The target was a VOC family protein from Flavobacteriia.

Target sequence: MAHLPAWIEIPVTDLDRAENFYSSIMGIEFRRINLGNGLILSLFPTKPNEVGGALACLPSHYHPGETGPLVYLNTESVEACINLVEDAGGVVIVPLTQISEERGYMAVFRDSEGNRVGIMGSM

Starting minibinder sequence: HSDSDASSDAADDALEEALEEGIIQLLMKIALLINWVLKESEENPEMGREFEELLEEFERRQQAAKSNREKIQIAKEFIQRLRELIRRYRRRSQ

Predicted complex (target, then binder):
Amino acid sequence: MAHLPAWIEIPVTDLDRAENFYSSIMGIEFRRINLGNGLILSLFPTKPNEVGGALACLPSHYHPGETGPLVYLNTESVEACINLVEDAGGVVIVPLTQISEERGYMAVFRDSEGNRVGIMGSM
Amino acid sequence: HSDSDASSDAADDALEEALEEGIIQLLMKIALLINWVLKESEENPEMGREFEELLEEFERRQQAAKSNREKIQIAKEFIQRLRELIRRYRRRSQ
């Protein structure tokens, strides 16, 4: 059964800075695809049955900001991730918080680009 | 006169902006198709190899294009080739 979200894009103004931020806090590597006309995507690594997503850079169409939808990204350790955010160039907004014994933990940060982004997973 | 010249220049600028917006919208569609192809090719290396060849050709043609009209045609052709690639490999798996 398909997930309700089909694709996620996180707007960025500096792809190198944003890739470094997310790589530092989450330990992931991006695949960068230059589509032309200034549009460049950095694809999140995803498994076949996961919702895909990208960092999207095109200043005329993608505008980082603190308002709007709040996306929660999966992570193996919310504590490890959130503890790295400020050294990576972000700001912790909501620190490590237990949702429930069954659901695990969450946190919210402002990324290097100014977006509000959540994380969810185990401690 | 100068008003007429200014109006004509504004119309030309509006056309080029529309063509550039059209290109960008095609590229956004391509991004979704690329995501689909990459997911389908996770367990099909042959499909992945064909995709990489198509992507390299697209990138070269886009870089070499000299007008927004050329870029639009190149993007439309790439969309058609990605759809054909997906259709071909889905038929094999069925």

All structures and binding outcomes here were computational predictions, and none was measured.

In trial 1, after N35D/Q62F, the binder was predicted to bind tighter than the starting design, and both mutations were carried forward. Binder D35 stayed against target W7, as the asparagine had. Binder Q62 had only grazed target L35 and N37, whereas F62 lay against target G36 and N37, plausibly covering that turn better with its flat ring. Binder K39 also gained a hydrogen bond to target T46. Neither mutation was tested alone.

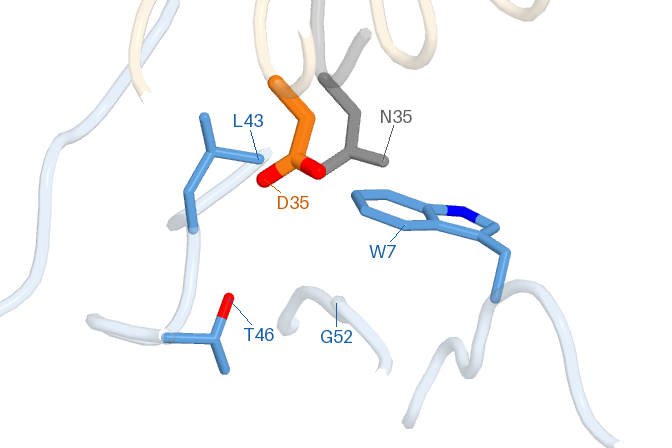
N35D near target W7, L43, T46 and G52, with the old side chain gray, the new one orange and target residues blue. Dashes in these pictures mark polar contacts in a single prediction; the text goes by what most predictions agree on, which may be fewer bonds.

When trial 2 introduced I30K/E52P into the running best, predicted binding was greatly weakened. Binder K30 added a hydrogen bond to the backbone of target L35, but P52 lost the glutamate's salt bridge to target R31. That loss, or proline's tendency to distort the binder's third helix, probably outweighed the new bond.

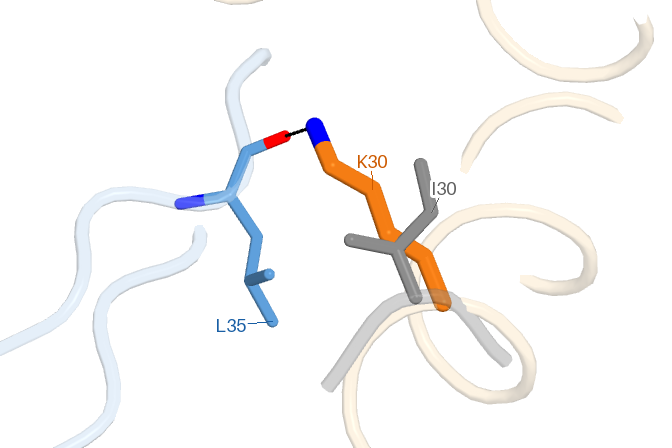
I30K beside target L35.

In trial 3, A31L/K39L left the design a much weaker binder in the model. Binder L31 reached target W7 as well as L41. Replacing binder K39, however, removed hydrogen bonds to target T46 and the E50 backbone. Leucine's side chain cannot make such bonds, and it hardly reached this loop.

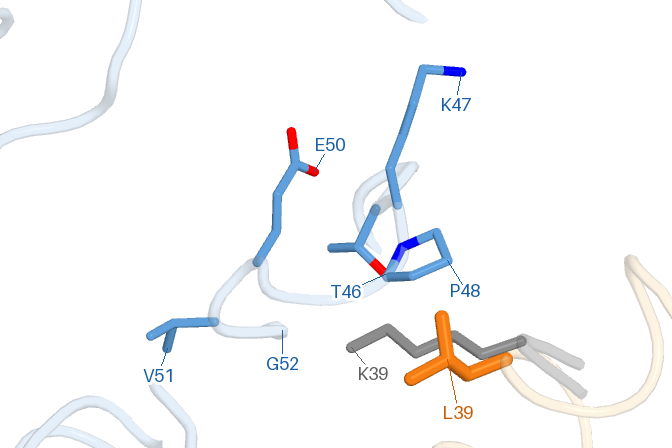
K39L by the target loop containing T46, K47, P48 and E50.

After E42Q/E52D in trial 4, the binder was expected to bind about as before, and the running best stood. Binder Q42 stayed against target P48 and added a hydrogen bond to the T46 backbone. Binder D52 kept the salt bridge to target R31, suggesting that a shorter acid could serve.

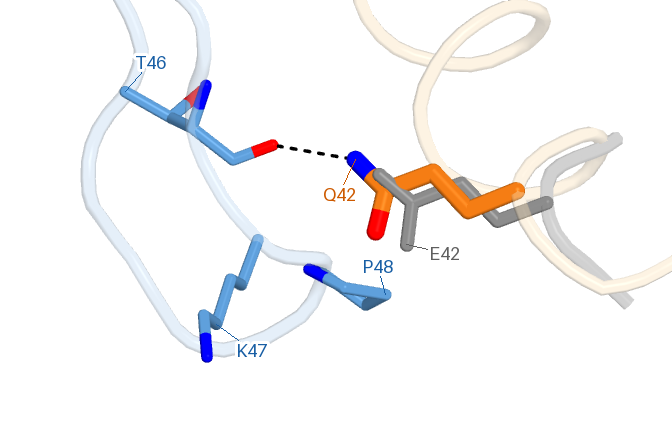
E42Q near target T46, K47 and P48.

When trial 5 brought in L32E/K39Q/E52V/E59P, computed binding fell sharply. The binder could not be placed reliably, so no new contacts could be read. Possible causes included changing the residues that had met target W7, the T46 loop and R31, and putting proline into the binder's third helix.

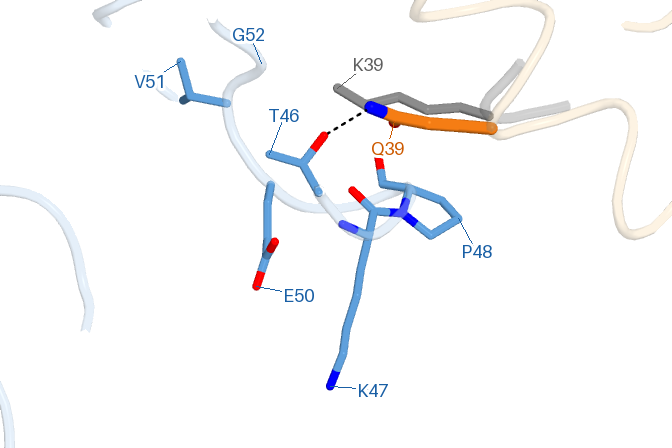
K39Q with target T46, K47, P48 and E50.

In trial 6, E52H/F62Y made for a far weaker predicted binder. Binder Y62 remained on target G36 and hydrogen-bonded to N37, while binder H52 replaced the salt bridge to target R31 with a hydrogen bond. Histidine is mostly neutral, so it may have been a poor substitute for an acid facing arginine.

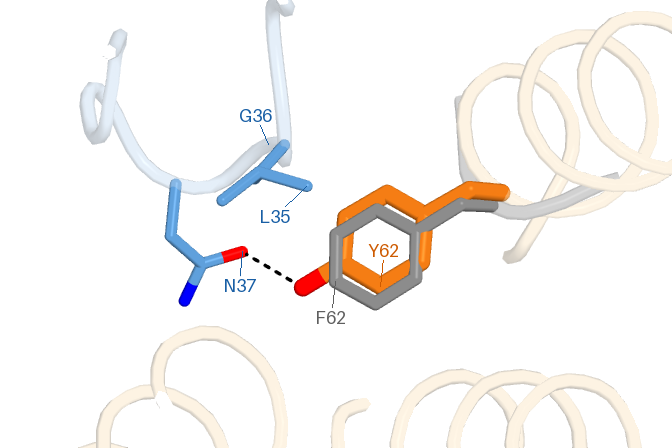
F62Y beside target L35, G36 and N37.

After I24P/L27I/L32V/D35E in trial 7, the binder was predicted to bind far more loosely, and no dependable bound arrangement emerged. The original residues, all on the binder's second helix, had met target L58, H61, L35, L39 and W7. Proline and the β-branched isoleucine and valine may have destabilized that helix.

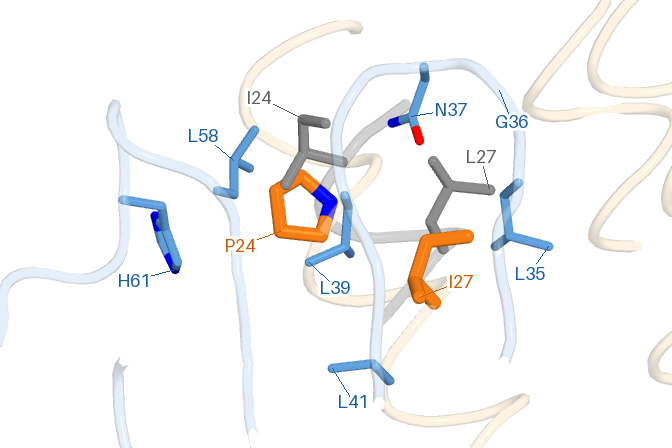
L27I and I24P near target L35, L39, L58 and H61.

With E52I/F58M introduced in trial 8, modelled binding was much weakened. Binder M58 rested against target L35 more fully than the phenylalanine had, but I52 made no lasting contact. The added nonpolar contact apparently did not make up for the lost salt bridge to target R31.

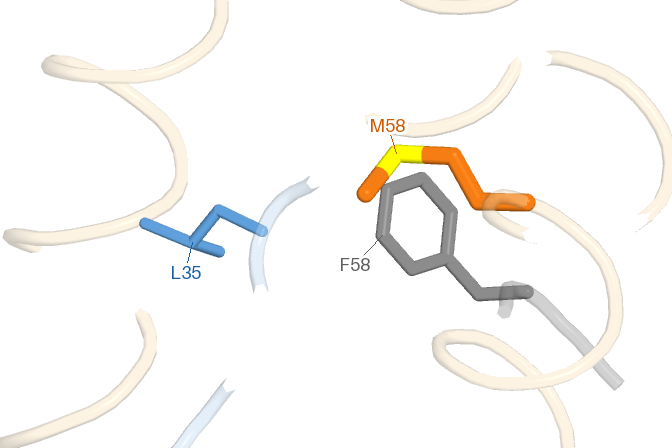
F58M beside target L35.

In trial 9, I23L/E42I left an about equally good predicted binder and was not kept. Binder L23 only brushed target N37, like the isoleucine before it, and binder I42 preserved the contact with target P48. Position 42 therefore seemed not to need its charge.

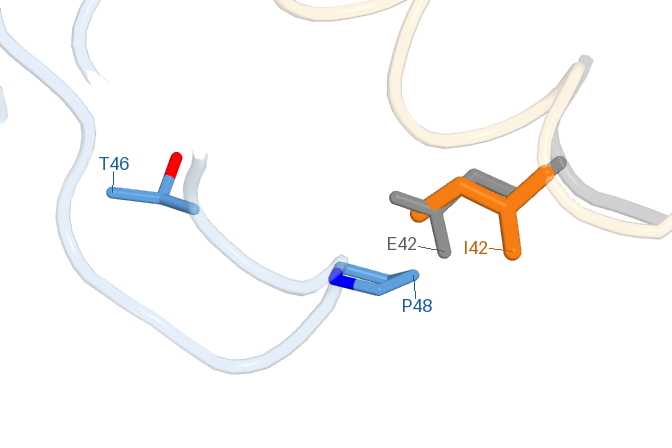
E42I near target T46 and P48.

After M28W/K71Q in trial 10, the binder was expected to bind more loosely. Binder W28 stayed against target H61 and traded the methionine's packing against Y62 for a hydrogen bond. Binder Q71 still hydrogen-bonded to target N37, while binder E42 lost touch with target P48. These modest shifts did not clearly explain the decline.

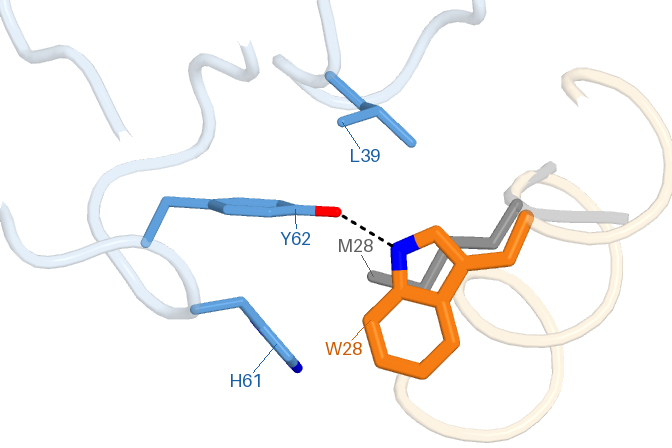
M28W near target L39, H61 and Y62.

When I30R/L32Y/F51L/E52R entered the running best in trial 11, expected binding dropped steeply. Binder R30 gained a hydrogen bond to the target L35 backbone, but Y32 largely lost the leucine's contact with target W7. Neither L51 nor R52 of the binder held a contact, and R52 put a potentially repulsive positive charge where an acid had paired with target R31.

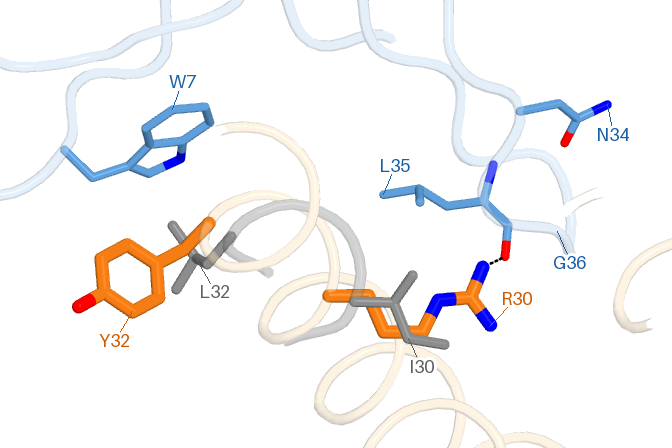
I30R and L32Y with target W7, N34, L35 and G36.

In trial 12, L27F/L38M/E42R/L55F left a much poorer binder by prediction. Both new phenylalanines kept the leucines' partners, and binder M38 leaned on target R31. However, binder R42 no longer met target P48, and binder M28 came away from target H61 and Y62. The bulkier rings may have shifted the fit, though the contacts identified no single cause.

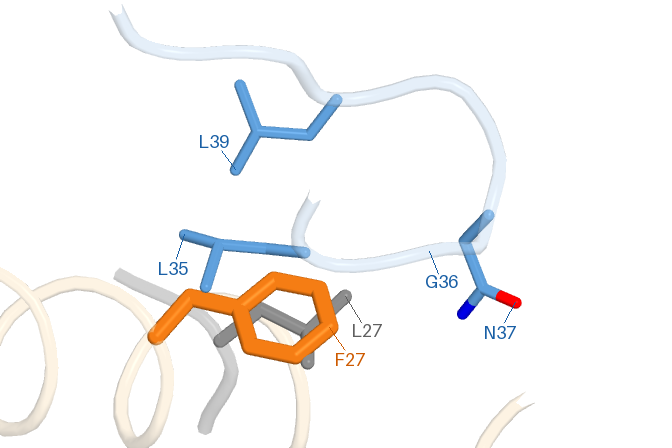
L27F beside target L35, G36, N37 and L39.

After A31V/L32Q/D35N/E59Y in trial 13, the binder was predicted to bind much more loosely. Binder V31 extended its contacts to target W7 and L35, binder N35 stayed on W7, and binder Y59 only skimmed the target. Binder Q32 lost target W7, and binder K39 lost target T46. Removing leucine from the tryptophan's nonpolar surface was one plausible cost.

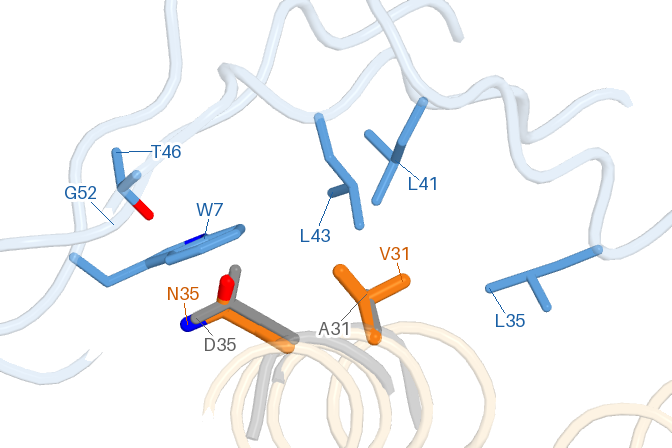
A31V and D35N near target W7, L35, L41 and T46.

When trial 14 introduced E21A/I24Y, predicted binding was essentially unchanged, and the running best was retained. Binder A21 gave up a hydrogen bond to target H61, while Y24 additionally reached target L39 and Y62, hydrogen-bonding to the latter. Binder M28 lost target H61 and Y62, so gains and losses may have cancelled.

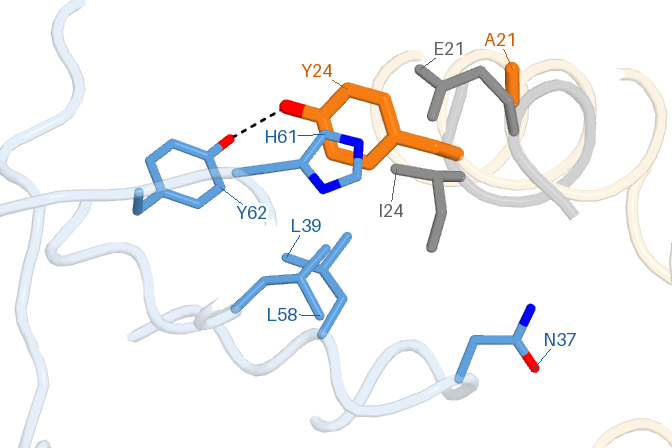
I24Y and E21A near target L39, L58, H61 and Y62.

In trial 15, L27Q/E42Q left a stronger predicted binder, which became the running best. Binder Q27 kept the leucine's contacts with target L35 and L39, and its amide added hydrogen bonds to the backbone of target L35 and G36. Binder Q42 bonded to the target T46 backbone. Since E42Q had brought no gain alongside E52D, L27Q seemed the likelier contributor, although it was never isolated.

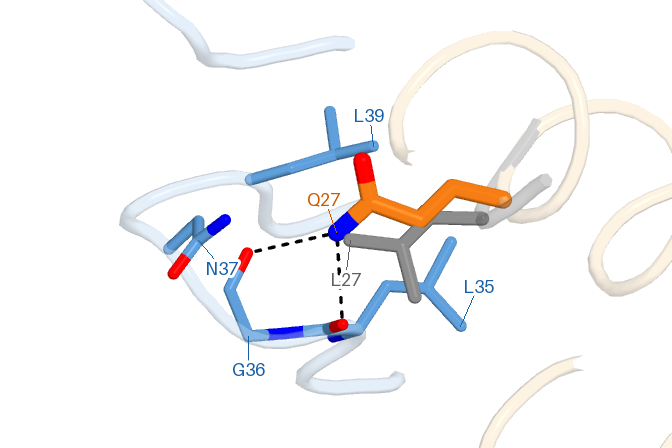
L27Q beside target L35, G36, N37 and L39.

After D13P/W36Q/M47A/E59Q in trial 16, the binder was expected to bind tighter, and all four mutations were carried forward. Binder E59 had scarcely reached target N34, whereas Q59 hydrogen-bonded to its backbone, perhaps because an amide can donate a bond and a carboxylate cannot. The other three positions had no stable target contact before or after, but could have acted through the binder's fold.

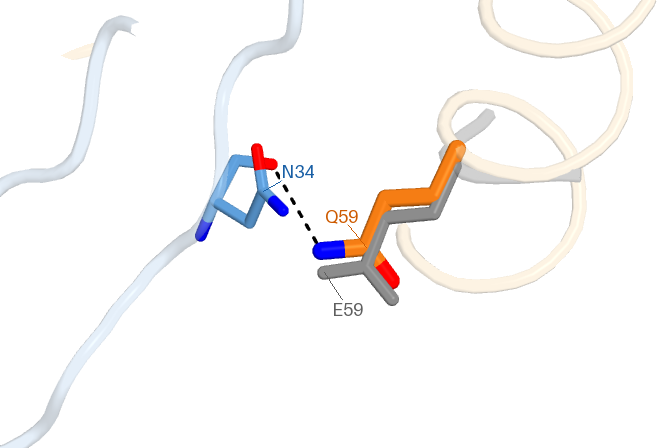
E59Q beside target N34.

When trial 17 added L38K/F51N/E52D/K71Y, computed binding was greatly weakened. Binder K38 bonded to the target T46 backbone, and binder D52 kept its salt bridge. Binder Y71 exchanged a hydrogen bond to target N37 for one to the L35 backbone, while binder Q27 lost its hold on that leucine. The tyrosine may have displaced Q27, and losing F51 may have loosened the binder's core.

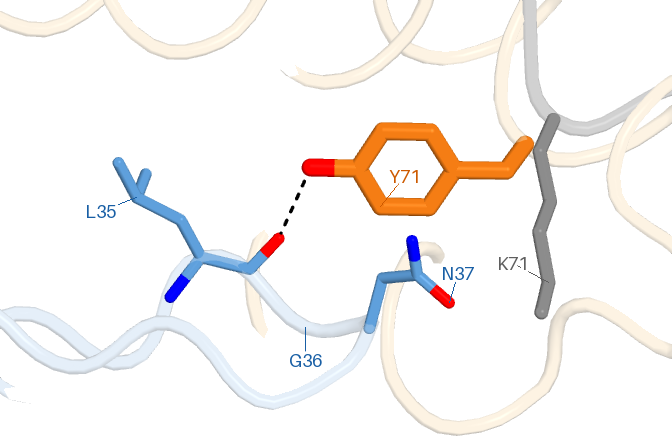
K71Y beside target L35, G36 and N37.

The overall best design came from trial 16 and carried D13P/L27Q/N35D/W36Q/E42Q/M47A/E59Q/Q62F. Its interface was modelled with confidence, and it was predicted to bind far better than the start.

Final sequence: HSDSDASSDAADPALEEALEEGIIQLQMKIALLIDQVLKESQENPEAGREFEELLEEFQRRFQAAKSNREKIQIAKEFIQRLRELIRRYRRRSQ

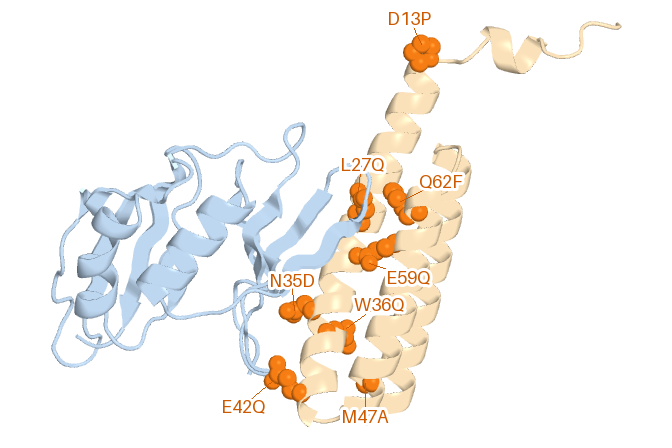
The final complex, with the target pale blue, the binder pale orange and side chains that differ from the start as orange spheres.

Taken together, the predictions favored nonpolar contact with the target's strands, supported by hydrogen bonds to exposed backbone. On the binder, that meant L32 and D35 against target W7, I34 and L55 against target I33, F58 against target L35, F62 over target G36 and N37, and I24 by target L58 and H61. Glutamines at binder positions 27, 42 and 59 suited the backbone of target L35 and G36, T46, and N34, respectively. The predictions also favored an acid at binder position 52 facing target R31, lysine at 39 reaching the target's T46 to E50 loop, and lysine at 71 bonding to target N37.

The changes to avoid were removing that acid, replacing binder K39 or L32, and placing proline within the contacting stretches of helix, each of which occurred only in designs predicted to bind far worse. Because mutations always came in groups, these preferences remained inferences. New contacts often failed to raise predicted binding when established ones were lost.